The target was a bacterial protein of the SRPBCC family, with this sequence: MTETLATAAADETSGPGRFDPERDLGFSRVIRAPRDVVWRAWTDPRQLEQWWLPAPSLCRVEALELRPGGAFTTLMSDDGEGFRPHVTGCILDVRDHERIVFTTMLAGGWRPAADGFMTAVIEFVEHPDGTEYRARVLHKDRADRDMHDEAGFADGWGTVAAQLAALVERG

Its binding site brought together helices, strands and loops, with hydrophobic and aromatic side chains lying among charged ones.

The starting design was a minibinder of 66 residues: PRLFKKDGNFYLKLLGKVYLVTDEAMEEVDLSTSDMREAKPSDMPEAFKLLKKHDPKAAFILLLFR

Predicted starting complex, target first:
């Protein structure tokens, strides 16, 4: 009894913890493609650029260093005439084909960021129909969670996840 | 997209045009943004309530601006 509870607690505390509805937002969908295909679409910068921003906005991946402390930086353009910074963040955890955790609270090399607000836990779970793609986004408080929700969390994350699905399901 | 604030009003600059964003509308205006300040993170909760009604893609993209 006691060892079982301690083991369960250790597993839960080795990740982002339990979902907190006051500060967290969640999104998931099934993508009809094998997990390794969905993983590559996330981890290959040339593929990530194709789906990361709602069309017709353009994305350029400046850095995607998939290791703890690695930089994750993207640029965006409305029309292709000028790219400016969009995501500036740091990779916190990479579990091969299973999970990517990044934060906008830090820049690459663990450097504190001026304007960050979120940590994203991206999971790739095998599913009978393909891959269950999950995003759990953690905020420091209810105000930031509500701001993200009011800015259209479900629509925005859903739109880019649908673009990811379209990219990988056509193959 | 870029968001500006002047005299308590929000203005969205998108593809070379400037729009006054209010609770009721997003209307193109013939104004320069040169005398406006770019919106700060502290402006965003109010701005997103207005933008979500009229341009939710712009609201989502601006959430992650630097």

Each variant was made from the best design so far, the current lead, and compared with it. Every structure and outcome here was predicted by computation, and none was tested in the laboratory.

## Variant 1: position 48

As a result of Phe48Val, predicted affinity increased. In the binder's first helix, phenylalanine had rested against target Met147 and Ala151, while valine touched only Ala151. Elsewhere, binder Glu38 gained a salt bridge to target Arg84, and binder Pro41 met target Asp115. The smaller side chain may have let the binder settle differently. This became the current lead.

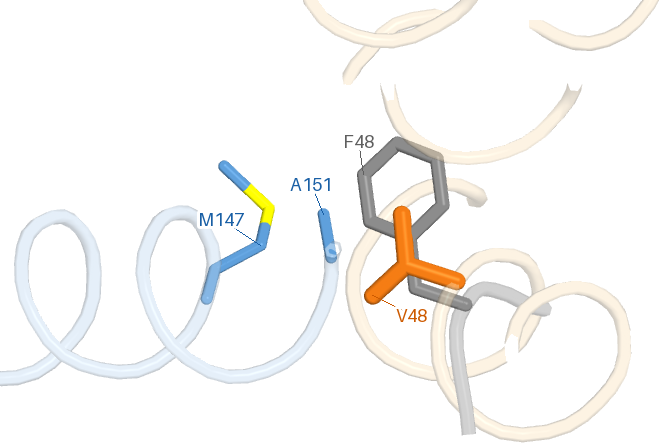
Phe48Val beside target Met147 and Ala151, with the old side chain gray, the new one orange and target residues blue. Here and below, any dashes link polar atoms that lie close in one sampled model; the text counts only contacts that most of the models share.

## Variant 2: position 60

Phe60Ile rendered the binder far less potent in modelled binding. From the second helix, the ring had lain against target Pro54, Gly156 and Trp157. With isoleucine, the binder could not be placed reliably, suggesting that this lead depended on the ring's broad surface. Phe60 stayed.

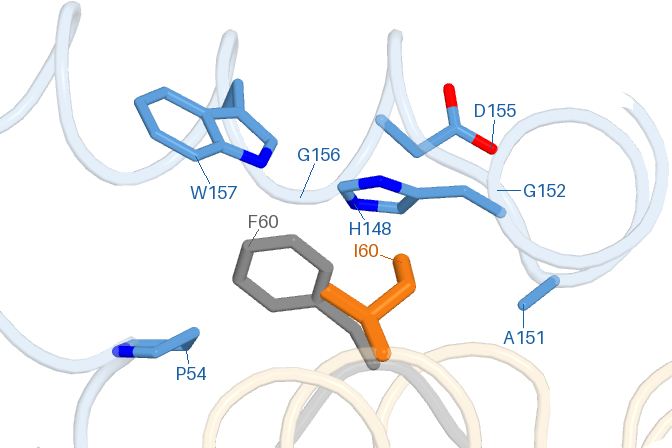
Phe60Ile among target Pro54, Gly156 and Trp157.

## Variant 3: position 40

The consequence of Lys40Arg was essentially preserved binding, as predicted. Neither side chain made steady contact with the target from this loop, and both carried a positive charge. The current lead stood.

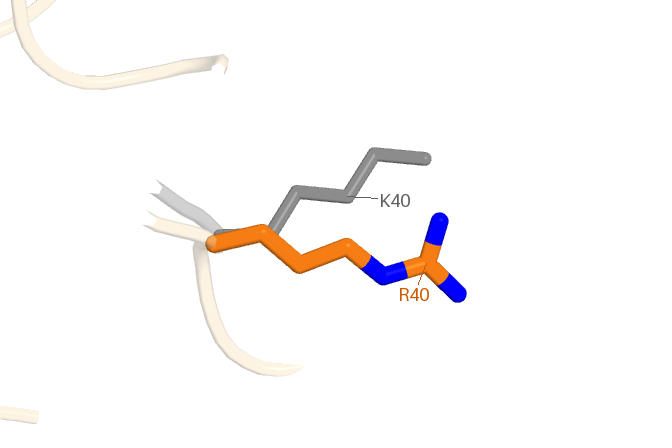
Lys40Arg, with no target residue near enough to be drawn.

## Variant 4: positions 48 and 64

With Val48Ile and Leu64Val together, computed affinity held. Isoleucine met target Ala151 just as valine had. In the binder's tail, Leu64 had touched target His86, Phe117 and Met118, whereas the shorter valine only grazed Met118. That loss carried no evident net cost, but neither replacement was kept.

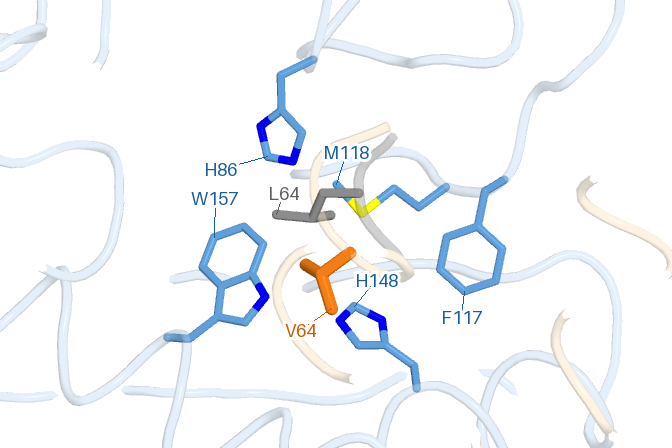
Leu64Val near target His86, Phe117 and Met118.

## Variant 5: positions 60 and 61

Phe60Ile with Ile61Met made predicted binding far weaker. Binder Ile61, next to the ring, had contacted target Pro54, Met76 and His86, with a backbone hydrogen bond to His86. No dependable arrangement emerged for the new complex. Methionine did not rescue Phe60Ile, though its own effect remained unclear, and both were dropped.

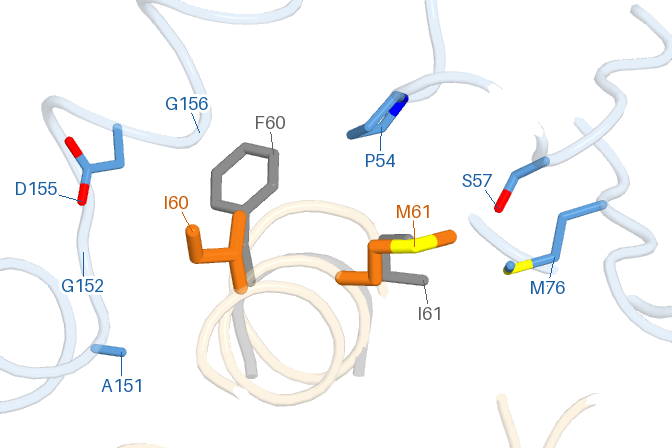
Phe60Ile and Ile61Met near target Pro54, Met76 and Gly156.

## Variant 6: position 1

The expected consequence of Pro1Lys was weakened binding. The binder's terminal proline had leaned on target Met76, its backbone hydrogen-bonding to target Arg84. Lysine turned instead to target Asp78, forming a salt bridge and a backbone hydrogen bond. The new charge pair apparently did not repay the lost contacts, so proline remained.

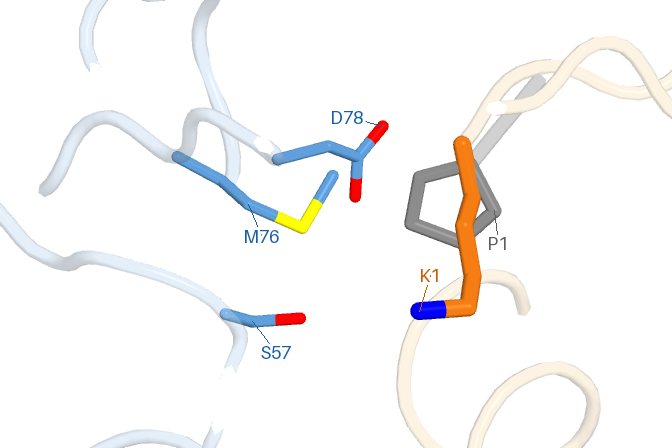
Pro1Lys with target Ser57, Met76 and Asp78.

## Variant 7: position 64

After Leu64Val alone, modelled affinity stayed about level. Valine kept target Met118 and exchanged His86 and Phe117 for His148. Meanwhile, binder Phe65 reached target Trp52 and Val87 and made a backbone hydrogen bond to His86, perhaps compensating for its shortened neighbor. The current lead kept leucine.

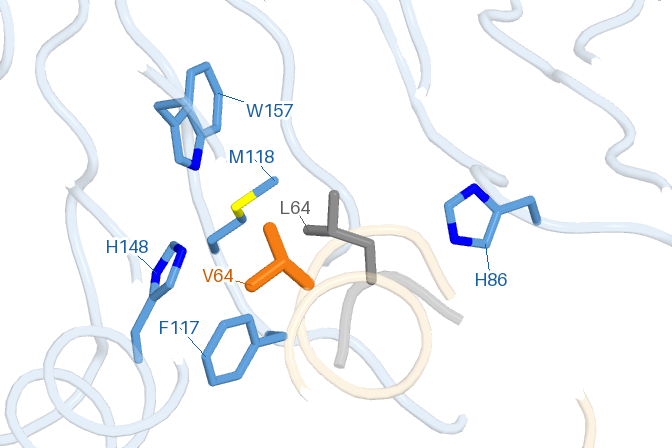
Leu64Val among target His86, Phe117, Met118 and His148.

## Variant 8: position 45

Pro45Trp left the binder far less potent in predicted binding. Proline, in the first helix, had sat against target Met147, and with tryptophan no trustworthy pose was found. The large double ring may simply not have fitted. It was set aside.

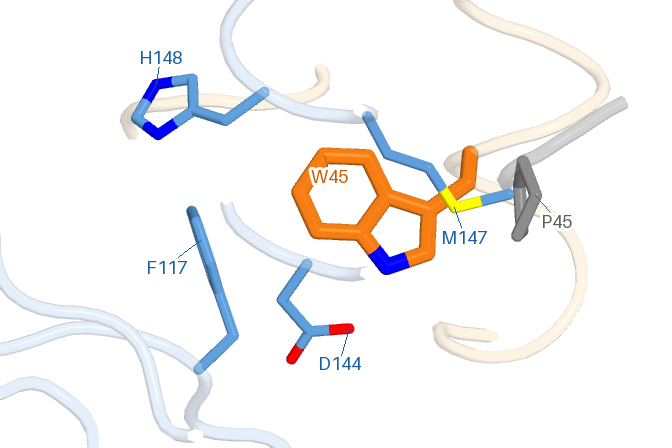
Pro45Trp near target Phe117, Asp144, Met147 and His148.

## Variant 9: positions 15 and 45

Leu15Met and Pro45Tyr together brought weaker computed binding. Binder loop residue 15 still touched target Asp78, and residue 45 still touched target Met147, so the contacts did not explain the decline. A penalty for bulk at 45 would agree with the tryptophan result, but neither replacement was isolated. Both were discarded.

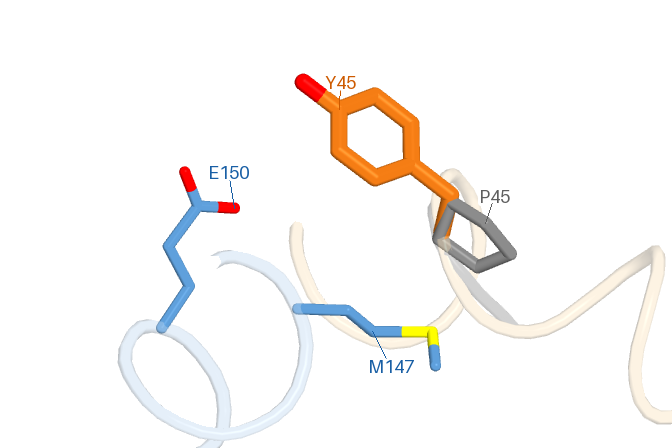
Pro45Tyr beside target Met147 and Glu150.

## Variant 10: position 66

As a result of Arg66Pro, predicted affinity fell. The binder's terminal arginine had lain against target Phe117, while proline merely brushed target Asp115. Binder Val48 gained a contact with target Glu150, but the short, rigid proline probably suited the tail poorly. Arginine was retained.

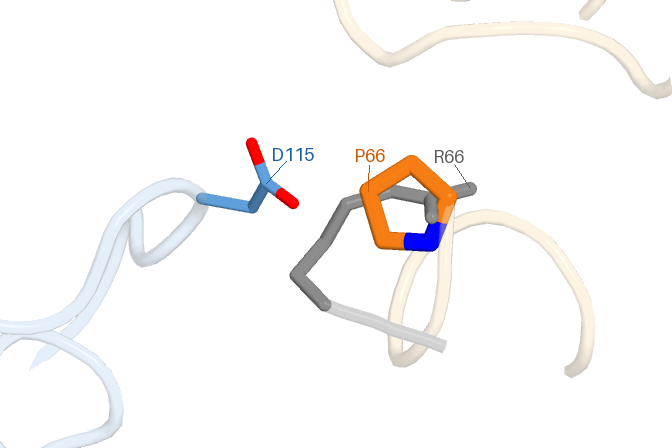
Arg66Pro near target Asp115, with the old binder laid onto the new pose.

## Variant 11: position 57

Lys57Glu rendered the design a weaker binder in the prediction. Both side chains touched target Pro54 from the second helix, but only lysine hydrogen-bonded to the backbone of target Ala55. A carboxylate cannot donate a hydrogen bond to a backbone carbonyl, which plausibly explained the loss. Lysine stayed.

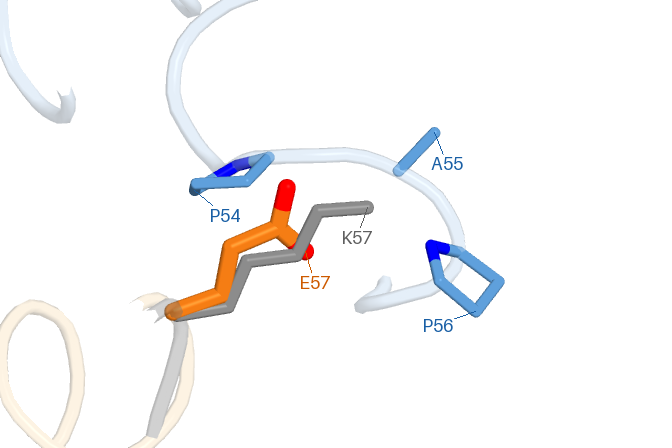
Lys57Glu beside target Pro54, Ala55 and Pro56.

## Variant 12: position 63

The predicted consequence of Leu63Val was strengthened binding. At the end of the second helix, valine kept leucine's contacts with target Phe117 and Met147 and traded His148 for Ala151. Binder Val48 also reached target Glu150. A more compact hydrophobic group may have let both binder helices fit this patch better. This became the current lead.

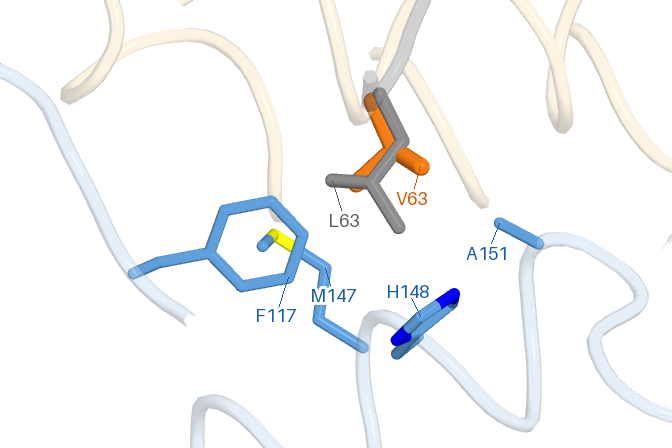
Leu63Val among target Phe117, Met147, His148 and Ala151.

## Variant 13: position 60

As a result of Phe60Ile, now alongside Val63, computed affinity rose. Isoleucine touched target Gly152, giving up the ring's contacts with target Pro54, Gly156 and Trp157 and a backbone hydrogen bond to Ala151. Binder Leu64 reached target Pro54, and binder Met44 and Val48 met target Met147. In exchange, binder Leu14 left target Asp78, binder Lys57 left Pro54, and binder Ile61 lost its hydrogen bond to target His86.

Only Leu63Val distinguished this design from variant 2, where the same replacement had fared so badly. Valine seemingly allowed a rearrangement that made the ring dispensable. The variant became the current lead.

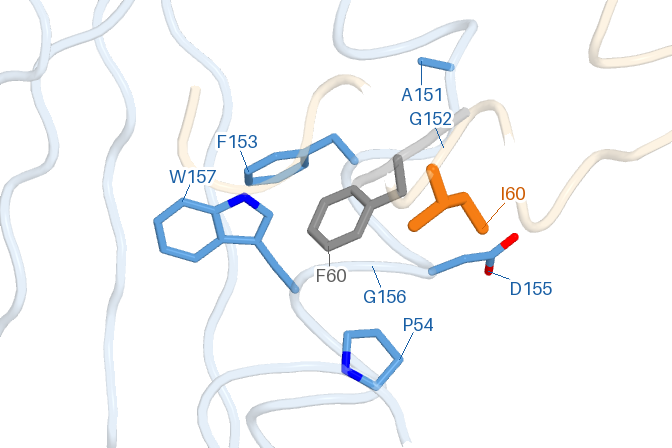
Phe60Ile with target Pro54, Gly152, Gly156 and Trp157.

## Variant 14: positions 2 and 41

Arg2Gln with Pro41Met rendered the binder more potent in modelled binding. In the first strand, glutamine kept the contact with target Arg84 without placing a positive charge beside it. In the first helix, methionine retained target Asp115, added a backbone hydrogen bond to it and reached target Phe117. Binder Leu14, Leu15 and Lys40 also gained target Asp78, Asp79 and Asp115, respectively.

Reduced repulsion, added hydrophobic contact or the backbone NH that proline lacks could each have helped, so neither replacement could take sole credit. Both entered the current lead.

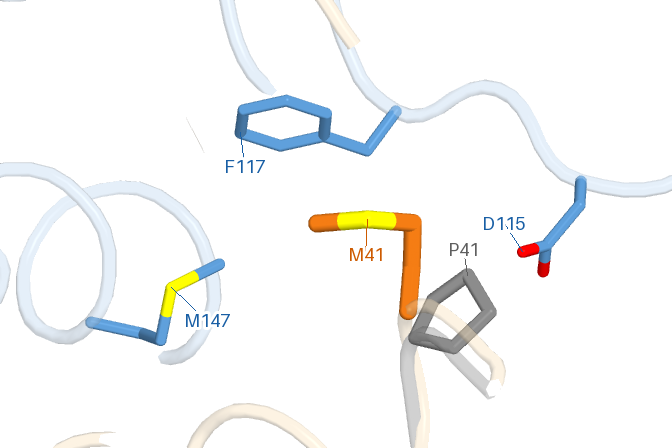
Pro41Met near target Asp115, Phe117 and Met147.

## Variant 15: position 61

The outcome of Ile61Val was preserved binding in the prediction. Both side chains only skimmed target Pro54, Ser57, Met76 and His86, so removing one carbon presumably mattered little. The current lead was unchanged.

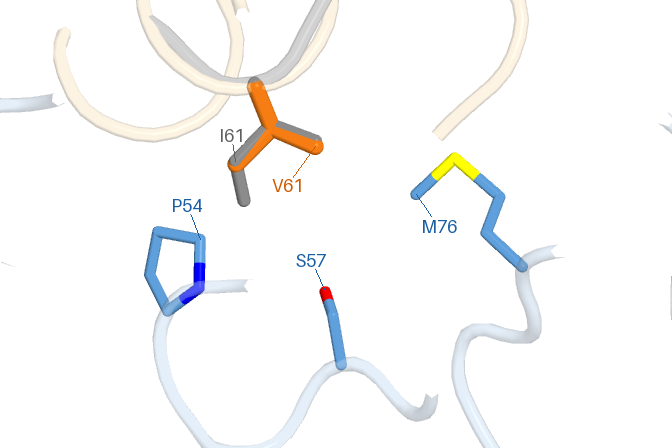
Ile61Val near target Pro54, Ser57 and Met76.

## Variant 16: positions 15 and 52

Following Leu15His and Lys52Arg, expected affinity held. Histidine kept target Asp78 but lost Asp79. In the first helix, arginine still touched target Glu150, without lysine's hydrogen bond to its backbone. Binder Arg66 also lost its bond to the backbone of target His86. The contacts did not show why these losses were tolerated, and the pair was not adopted.

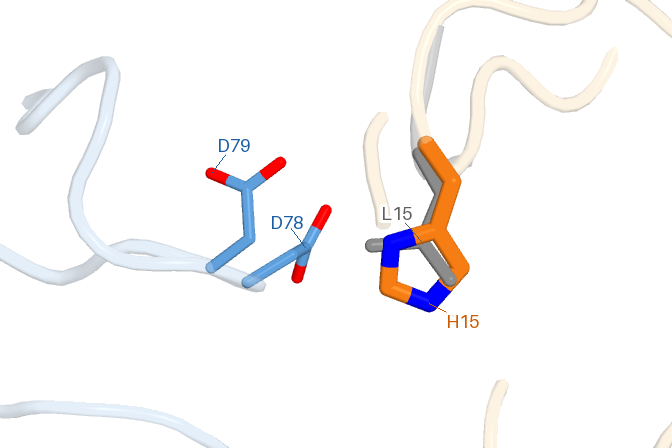
Leu15His beside target Asp78 and Asp79.

## Variant 17: position 66

Arg66Met left the binder neither more nor less potent in predicted binding. Methionine lost arginine's side-chain hydrogen bond to the backbone of target His86. It still lay against His86 and Phe117, however, and kept the backbone bonds to target Thr104 and Phe117. Taken with the earlier proline, this suggested that reach and an unconstrained backbone mattered more than charge. Arginine remained.

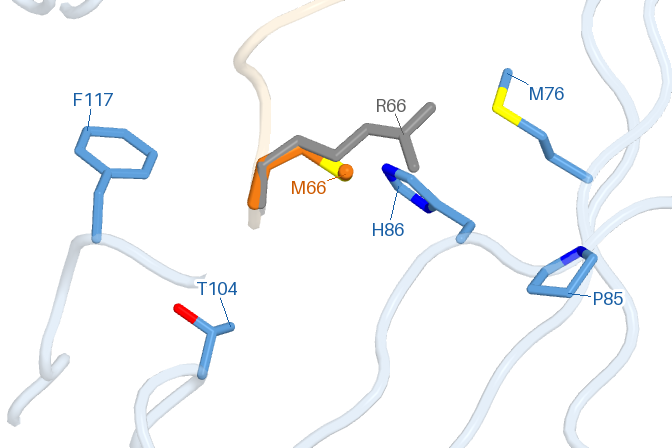
Arg66Met with target His86, Thr104 and Phe117.

## Variant 18: position 14

The computed consequence of Leu14Gln was much the same binding. Leucine, in the second strand, had touched target Asp78, while glutamine found no steady partner. Binder Lys52 gained target Ala151. A hydrophobic contact with an aspartate probably offered little to lose, and the current lead stood.

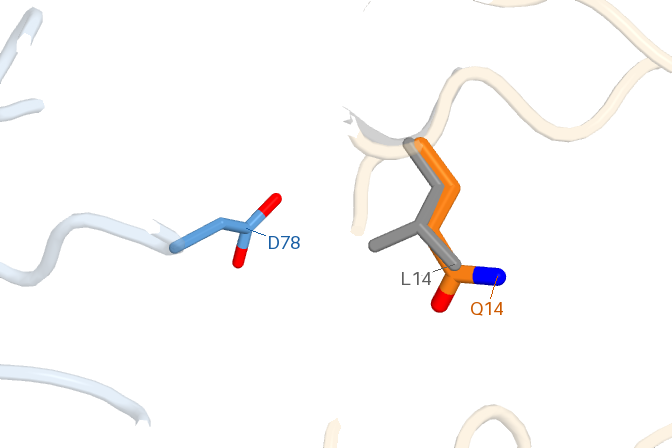
Leu14Gln near target Asp78.

## The resulting design

The best design overall was variant 14, carrying Arg2Gln, Pro41Met, Phe48Val, Phe60Ile and Leu63Val. It was predicted to bind far better than the start, and its sequence was: PQLFKKDGNFYLKLLGKVYLVTDEAMEEVDLSTSDMREAKMSDMPEAVKLLKKHDPKAAIILVLFR

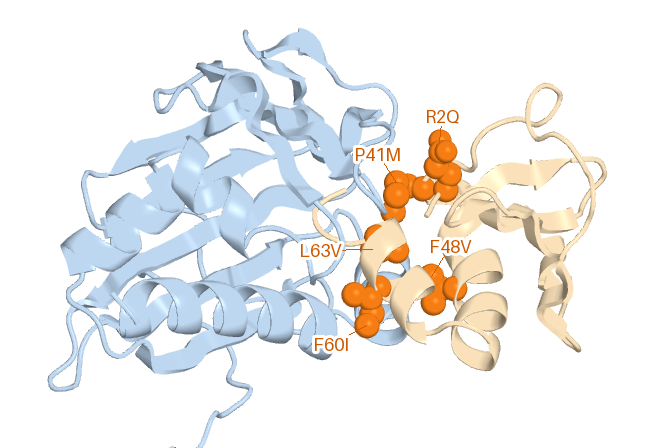
The whole final complex, with the target pale blue, the binder pale orange and the side chains that differ from the start as orange spheres.

So what did this target want? The predictions favored compact hydrophobic residues facing target Met147 through Gly152: binder Pro45, Val48, Val63 and, once Val63 was present, Ile60. Larger hydrophobic groups lay in the binder's tail, where Leu64 covered target Pro54, Gly156 and Trp157, and Phe65, never itself varied, met target Trp52, His86, Met118, Trp157 and Val160. Binder position 66 suited a long side chain, charged or neutral, with its backbone free to bond.

Around that core, the predictions favored binder Pro1 near target Arg84 and a hydrogen-bond donor at binder position 57 for target Ala55. They also favored, as a pair, binder Gln2 beside target Arg84 and binder Met41 against target Asp115 and Phe117.

They disfavored, in the binder, bulky aromatics at 45 and 48, lysine at 1, glutamate at 57, proline at 66, and isoleucine at 60 while leucine remained at 63. Against this target, positions 60 and 63 had to be judged together.